Designing a minibinder for an allophanate hydrolase C-terminal domain-containing protein

The target is an allophanate hydrolase C-terminal domain-containing protein from Actinomycetes. The site poses a mixed chemical problem. Nonpolar residues such as V2, L66, L69, V85, P93 and L95 sit beside acids (D51, D67, D71, E82), a base (R101) and histidines (H3, H70), and strands offer backbone groups for hydrogen bonding. A binder has to cover the oily parts while giving the polar and charged parts suitable partners.

Target sequence: MVHMFLNGGAMRGGPLHDKLCGAPLVAETRSAPEYRFYSVGDRFPAMDPTDDHGHAVVGEVYDVSLDVLHDSLLPAEPEELELGVIRLADGQPCLAMVLRRNLRGHPSLTDISDLGSWNNYQEITS

The starting binder is an 86-residue helical protein that meets this surface mainly through helices 2, 3 and 5.

Starting binder sequence: SEASSELSPRELEKLASIADKANFRNISRTIEELLDGDPELKREYGDEVEEALRNRSGAELFELAFFILSYAQERAEEEEDEDEEE

Predicted starting complex, target first:
Amino acid sequence: MVHMFLNGGAMRGGPLHDKLCGAPLVAETRSAPEYRFYSVGDRFPAMDPTDDHGHAVVGEVYDVSLDVLHDSLLPAEPEELELGVIRLADGQPCLAMVLRRNLRGHPSLTDISDLGSWNNYQEITS
Amino acid sequence: SEASSELSPRELEKLASIADKANFRNISRTIEELLDGDPELKREYGDEVEEALRNRSGAELFELAFFILSYAQERAEEEEDEDEEE
């Protein structure tokens, strides 16, 4: 079992929540303020680690098994993201999907770091 | 539970498969930063992390990251329990 930080469609109420296969919610929390946060073509969000003008990202931490991660969550993740490790606001490390480095600056990215929340972004743009 | 000490062959195969989807640069940087800020983690995992980085092995690094995250989670839970005991 390992903690994973989710900030997009697999959160509660999202279209991919069932991919967690009933993994327990551990916390509603934020990342450390070390990230940019993007909408990728308005299809899904992406965290991107940064040394400059970092923001906290709102999300949910789940306790996931290796089986759920390997067989369900990761296969559903978009190709634009890779599995990484991030820091939560309290300093605790956590698995999370991060933007692939070669997509930095891509025209499909909209910087939503000031909102820091995928659900809030979707409410504004819906 | 201390599952981080032993993983079955099946679990190790899944970790290796997951490592193919992992961002080695992000993980190595984050793990190094965690160890620099945490003497206990550095003592427990520092030598193995240095070896994985020297070998440039994504699979070894991700396996270590999995154990380090599990260790940090268990330690945080133990600290909460100890506060109640005192």
């Amino acid at each position: 079992m390992v903690h994973m930080f989710l900030n997009g469609g697999a959160m509660r109420g999202g279209p991919l929540h069932d991919k967690l296969c009933g993994a327990p919610l551990v916390a509603e929390t934020r990342s450390a303020p070390e990230y940019r946060f993007y909408s990728v073509g308005d299809r899904f969000p992406a965290m991107d680690p940064t040394d400059d003008h970092g923001h906290a990202v709102v999300g949910e931490v789940y306790d996931v098994s290796l089986d759920v991660l390997h067989d369900s969550l990761l296969p559903a993740e978009p190709e634009e993201l890779e599995l990484g490790v991030i820091r939560l606001a309290d300093g605790q490390p956590c698995l999370a999907m991060v933007l692939r480095r070669n997509l930095r600056g891509h025209p499909s990215l909209t910087d939503i770091s000031d909102l820091g929340s995928w659900n809030n972004y979707q409410e504004i743009t819906s | 539970s201390e599952a981080s000490s032993e993983l079955s062959p099946r679990e190790l195969e899944k970790l290796a498969s997951i490592a193919d989807k992992a961002n080695f640069r992000n993980i190595s940087r984050t793990i190094e930063e965690l160890l620099d800020g945490d003497p206990e983690l550095k003592r427990e995992y520092g030598d193995e992390v240095e070896e994985a980085l020297r070998n440039r092995s994504g699979a070894e690094l991700f396996e270590l990251a999995f154990f380090i995250l599990s260790y940090a989670q268990e330690r945080a839970e133990e600290e909460e329990d100890e506060d109640e005991e005192e």

Everything described here, structures and outcomes alike, is computed from predicted complexes and judged at the interface; nothing has been measured. Each variant is compared with the current lead, which is at first the starting binder.

1. The first variant makes the swap F66Y, on binder helix 5. It is predicted to bind better than the starting binder and becomes the current lead. F66 packs against target V2 and L66. Y66 keeps both contacts, adds M1, and its side chain hydrogen-bonds to the backbone of M1. A likely reason is that tyrosine keeps the aromatic ring while adding a polar group that finds a partner.

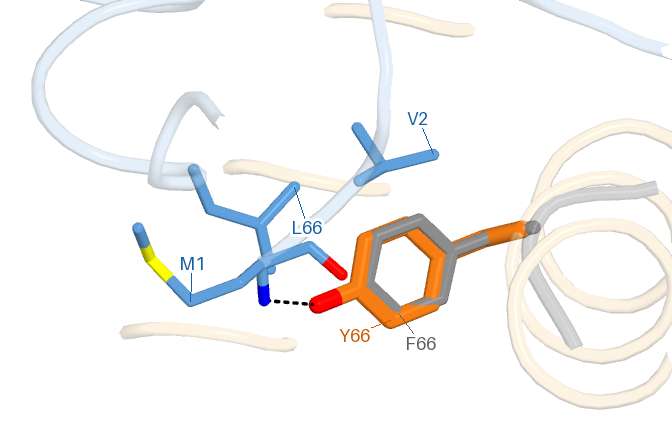
Close-up of F66Y, with the old side chain in gray, the new one in orange, and target residues M1, V2 and L66 in blue. In every panel, a dashed line is a polar contact in that particular model; some don't hold up in repeat predictions, and the text doesn't count them.

2. The next variant changes the same position again, with Y66K. Predicted binding is far weaker, so the lead keeps Y66. The tyrosine was packing on M1, V2 and L66; with lysine, the model no longer settles on a trustworthy placement for the residue. Lysine has no aromatic ring and carries a charge, which probably suits nonpolar V2 and L66 poorly.

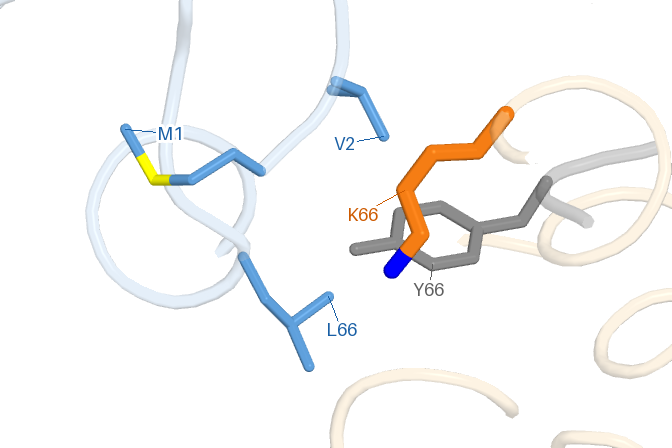
Close-up of Y66K beside target residues M1, V2 and L66.

3. On helix 2, this variant carries S17Y. It is predicted to bind worse, and the lead is unchanged. S17 is a small residue hydrogen-bonded to target H70. Y17 still packs on H70, but the hydrogen bond is gone. The larger ring apparently does not make up for that lost polar contact.

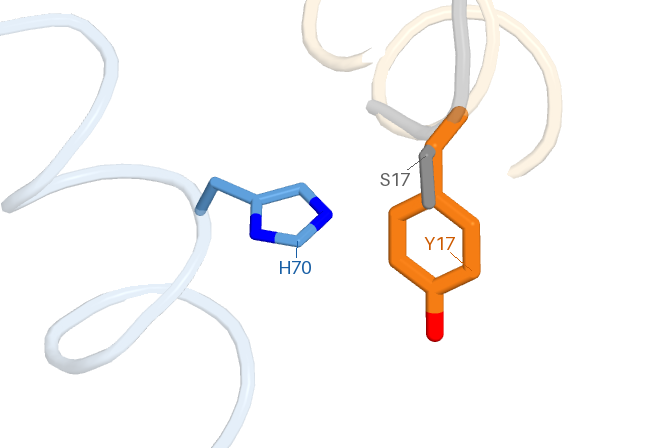
Close-up of S17Y beside target residue H70.

4. One position along helix 2, the swap is I18W. Predicted affinity falls, and the lead stays as it was. I18 packs among L69, H70 and L74. W18 keeps H70 and L74 and reaches P75, but gives up L69. Elsewhere, N23 gains contact with V98, while R10 loses its salt bridge with D67 and F62 its packing on L95. Tryptophan is much bulkier than isoleucine, and may simply be too large here.

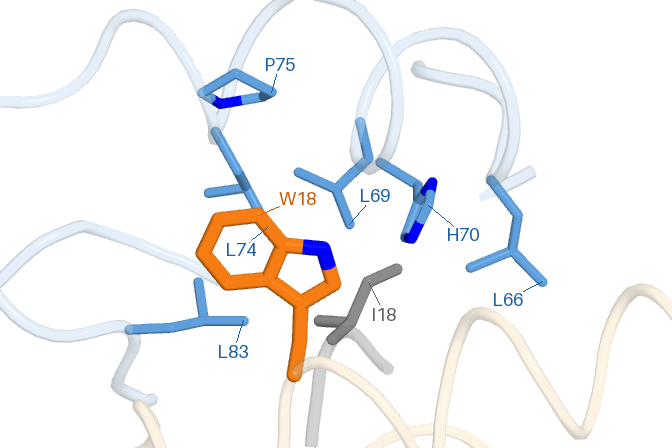
Close-up of I18W, with target residues L66, L69, H70, L74, P75 and L83.

5. This variant combines K21I on helix 2 with S70P on helix 5. Together they are predicted to be strongly deleterious, and neither is kept. K21 had only slight contact with E82 and L83, and I21 now packs on L74. S70 grazed M1, whereas P70 has no lasting contact. Nearby on helix 5, L69 loses V2 and A72 loses P93. Proline tends to disrupt helices, so it is a plausible cause, though the pair was never separated.

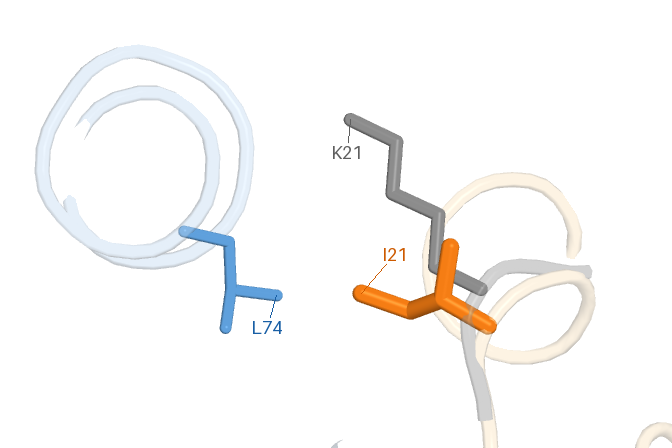
Close-up of K21I, from the variant K21I/S70P, beside target residue L74.

6. Back on helix 2, the swap is K14Q. It is predicted to be beneficial, and the lead now carries Q14 as well as Y66. K14 forms salt bridges with D67 and D71 and packs on H70. Q14 instead hydrogen-bonds to D67 and packs on L66, while N23 picks up V98. Losing two salt bridges would not ordinarily look like a gain; perhaps an uncharged side chain sits more easily against L66 while still satisfying D67.

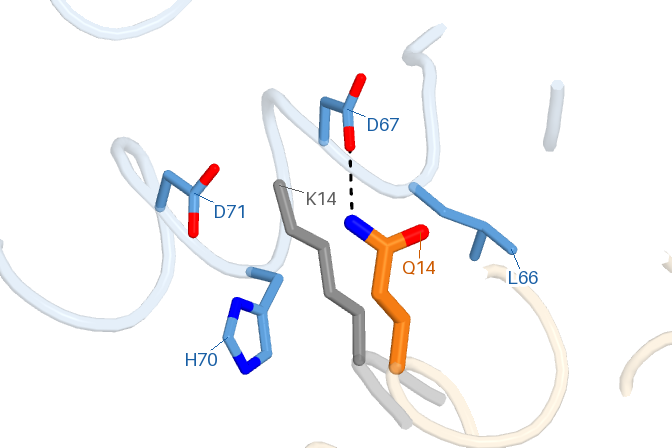
Close-up of K14Q, with target residues L66, D67, H70 and D71.

7. On helix 5, this variant carries L69Y. Predicted binding is much weaker, and L69 remains in the lead. This leucine packs on V2, P93, C94 and L95, a largely nonpolar group. Y69 has no reliably modelled position. Tyrosine is larger and more polar than leucine, so it may not fit where leucine does.

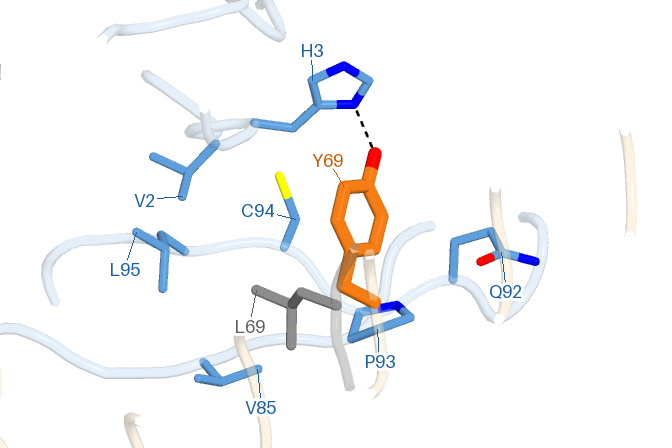
Close-up of L69Y, with target residues V2, H3, V85, Q92, P93, C94 and L95.

8. Two swaps come together here: Q14F on helix 2 and E33Y on helix 3. The pair is predicted to destabilize the complex severely, so the lead is unchanged. F14 packs on L66, D67 and H70 but cannot keep the side-chain hydrogen bond to D67. Y33 packs on R87, which E33 had only grazed. N23 and N26 both lose V98. Placing an oily ring beside an acid may be part of the trouble, but the blame cannot be divided between the two swaps.

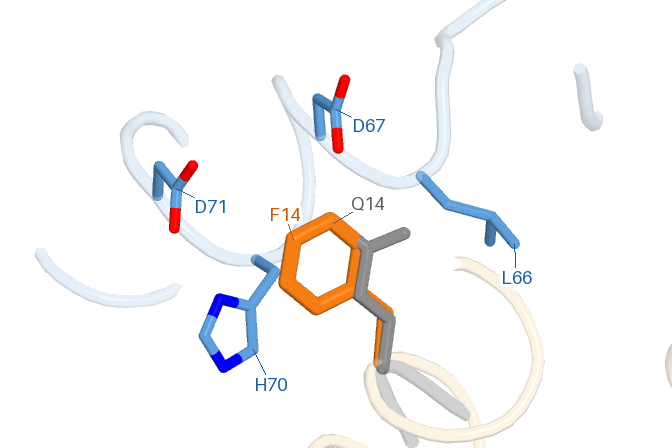
Close-up of Q14F, from the variant Q14F/E33Y, with target residues L66, D67, H70 and D71.

9. On helix 3, the swap is R25D. It is predicted to be neutral, and the lead keeps R25. The arginine packs on target R101 despite their matching positive charges. D25 turns that awkward pairing into a salt bridge and still packs on R101. On charge alone one would expect a gain, so the contacts do not explain why none appears.

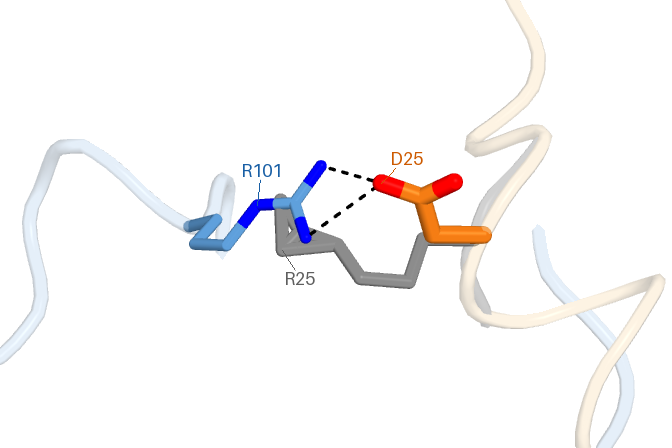
Close-up of R25D beside target residue R101.

10. Another helix 3 variant carries R29E. Predicted affinity is about level with the lead, which stays as it was. In this comparison R29 only lightly touches P49 and D51, and E29 has no lasting contact at all. N23 also loses V98. Glutamate is a poor partner for acidic D51, but so slight a starting contact probably leaves little to lose.

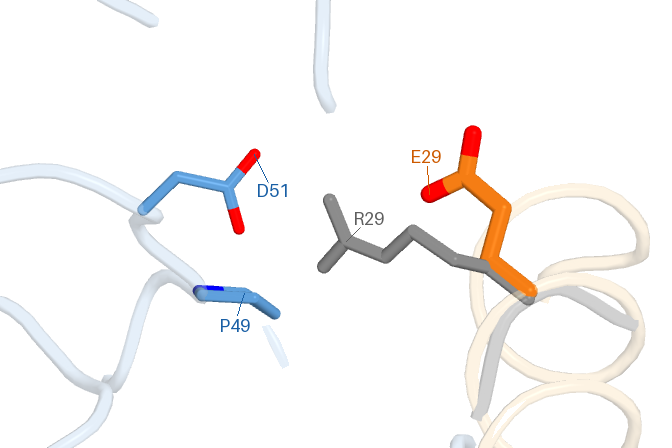
Close-up of R29E, with target residues P49 and D51.

11. This variant pairs K21R on helix 2 with S70V on helix 5. Together they are predicted to stabilize the complex, and both join the lead. The backbone of residue 21 keeps its hydrogen bonding with the backbone of L83, while the new arginine side chain also hydrogen-bonds to the backbones of L74 and L81. V70 grazes M1, much as S70 did. Q73 exchanges a hydrogen bond with the H3 side chain for one with its backbone. Arginine's extra hydrogen-bonding capacity is a reasonable explanation, but valine's share is unknown.

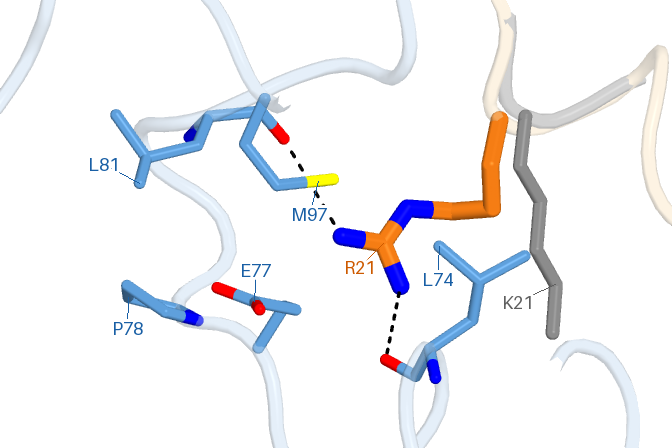
Close-up of K21R, from the variant K21R/S70V, with target residues L74, E77, P78, L81 and M97.

12. The swaps here are S4E on helix 1 and N23D in the loop between helices 2 and 3. As a pair they are predicted to be neutral, and the lead does not change. Neither S4 nor E4 makes lasting contact. N23 hydrogen-bonds to E82 through its side chain; D23 instead places a second negative charge near that acid. Still, residue 23 keeps its packing on E82 and V98 and its backbone bonding to L83, which may cushion the change. N26 loses V98.

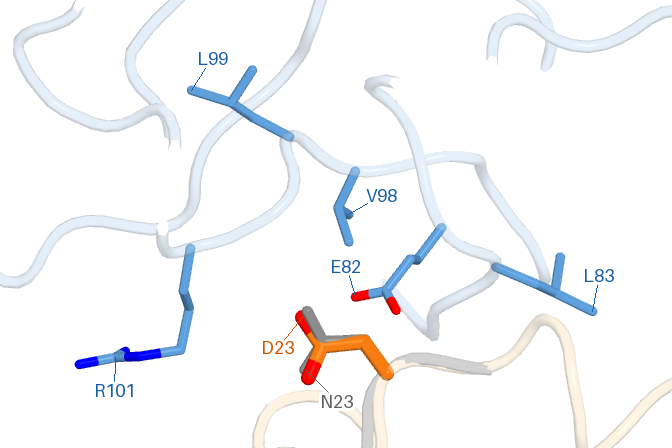
Close-up of N23D, from the variant S4E/N23D, with target residues E82, L83, V98, L99 and R101.

13. On helix 3, this variant carries I27N. It is predicted to bind far worse, and I27 stays in the lead. The isoleucine packs on G84 and V85, whereas N27 only brushes L83, G84 and V85. R21 loses its hydrogen bonds to L81 and L83, and N23 loses V98, although L7 gains L66. A polar side chain is probably a poor replacement for an oily one against V85.

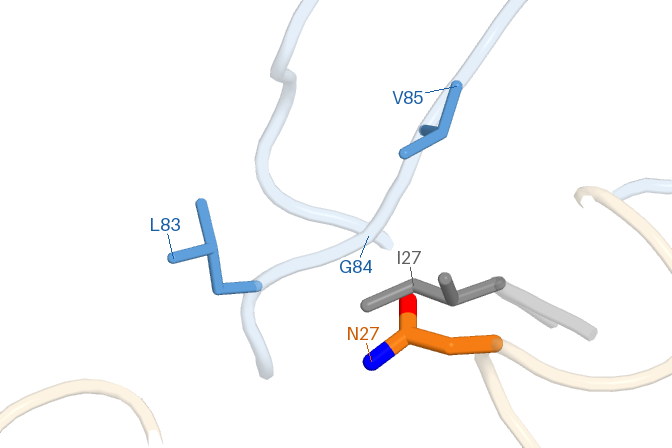
Close-up of I27N, with target residues L83, G84 and V85.

14. Position 29 returns with R29K. Predicted binding is essentially unchanged, and the lead keeps R29. Arginine and lysine both form a salt bridge with D51, while E33 now comes near that same acid with a matching charge. Since the swap preserves the positive charge, a similar result is unsurprising.

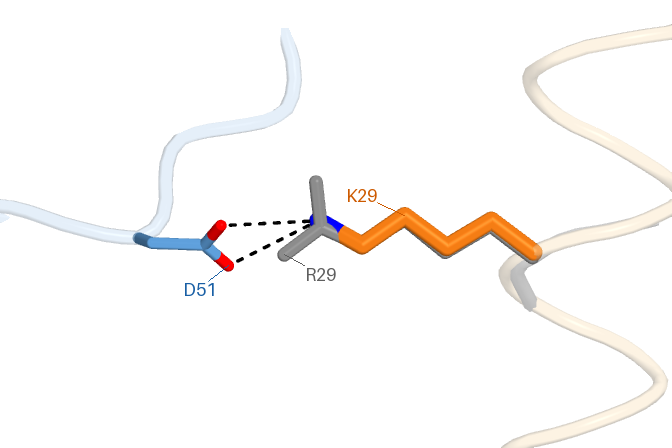
Close-up of R29K beside target residue D51.

15. Now N23D is tried alone. It too is predicted to be neutral, and N23 stays. As in the paired variant, the side-chain hydrogen bond to E82 gives way to two nearby negative charges, and N26 loses V98. D23 still packs on V98, and its backbone still bonds to L83. That backbone link, common to both side chains, may explain the tolerance.

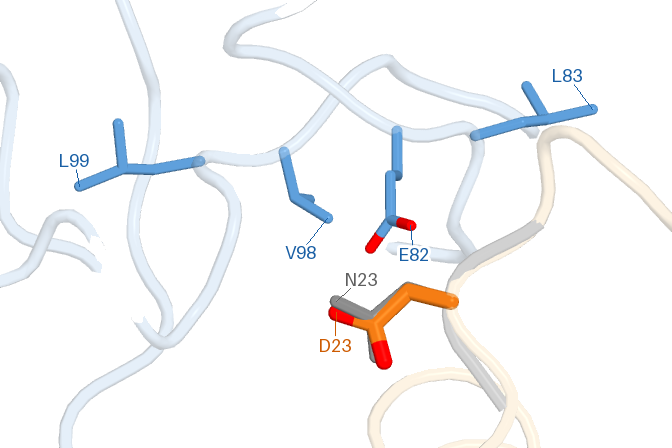
Close-up of N23D as a single swap, with target residues E82, L83, V98 and L99.

16. The last variant carries L69A, on helix 5. It is predicted to be deleterious, so the lead is unchanged. L69 packs on V2, V85, P93, C94 and L95, while A69 only grazes V2 and P93. Some contacts appear elsewhere, including Q14 with D67, but R21 loses its bonds to L81 and L83. Alanine is probably too small to cover this nonpolar group.

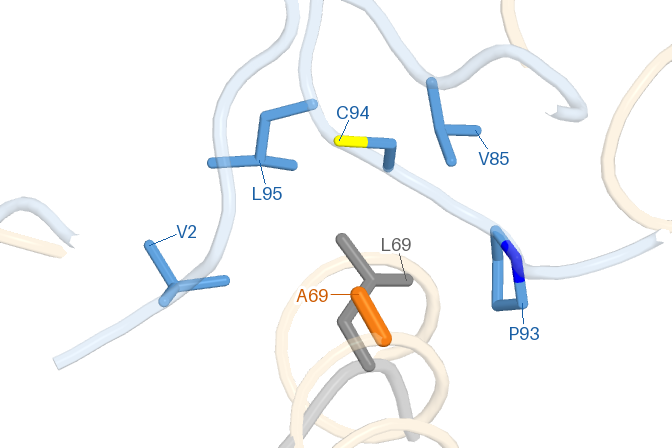
Close-up of L69A, with target residues V2, V85, P93, C94 and L95.

The overall best is therefore the lead set by K21R/S70V, which carries F66Y, K14Q, K21R and S70V. Its predicted binding is far stronger than that of the starting binder, and its interface is modelled with confidence.

Final binder sequence: SEASSELSPRELEQLASIADRANFRNISRTIEELLDGDPELKREYGDEVEEALRNRSGAELFELAYFILVYAQERAEEEEDEDEEE

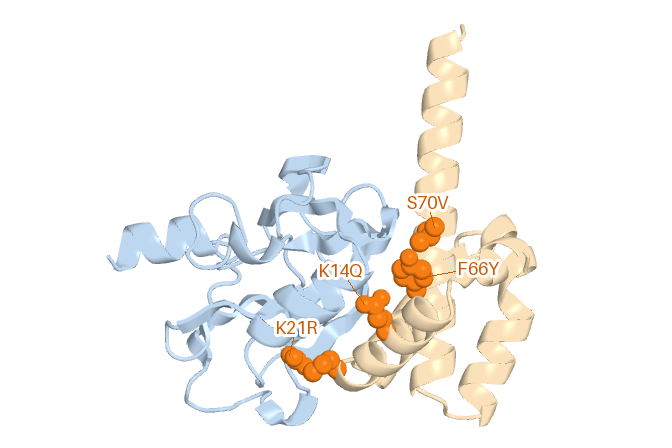
The whole final complex, with the target in pale blue, the binder in pale orange, and the side chains that differ from the start as orange spheres.

What this target wants from a binder

The predictions favor a nonpolar core of well-matched size. At position 69, leucine suits the group around V2, P93 and L95 better than either tyrosine or alanine. Isoleucine is favored at 27, against G84 and V85, over polar asparagine, and at 18, near L69 and L74, over bulky tryptophan. Position 66 calls for an aromatic residue beside V2 and L66: tyrosine is preferred to phenylalanine, and lysine should be avoided. The tyrosine's hydrogen bond to M1 is not present in the final model, so its benefit may not rest on that bond.

Around this core, polar side chains need to match their partners. Serine at 17 suits H70 better than tyrosine does. Glutamine at 14 is favored over lysine near D67 and L66; phenylalanine there fared badly, though only alongside E33Y. Arginine at 21 can reach strand and helix backbone groups, but its gain came together with S70V. Proline at 70 is best avoided in a helix, a caution resting on chemistry and one paired variant.

Positions 23, 25 and 29 tolerate the swaps tried, even those that change charge, so they offer freedom more than predicted gain.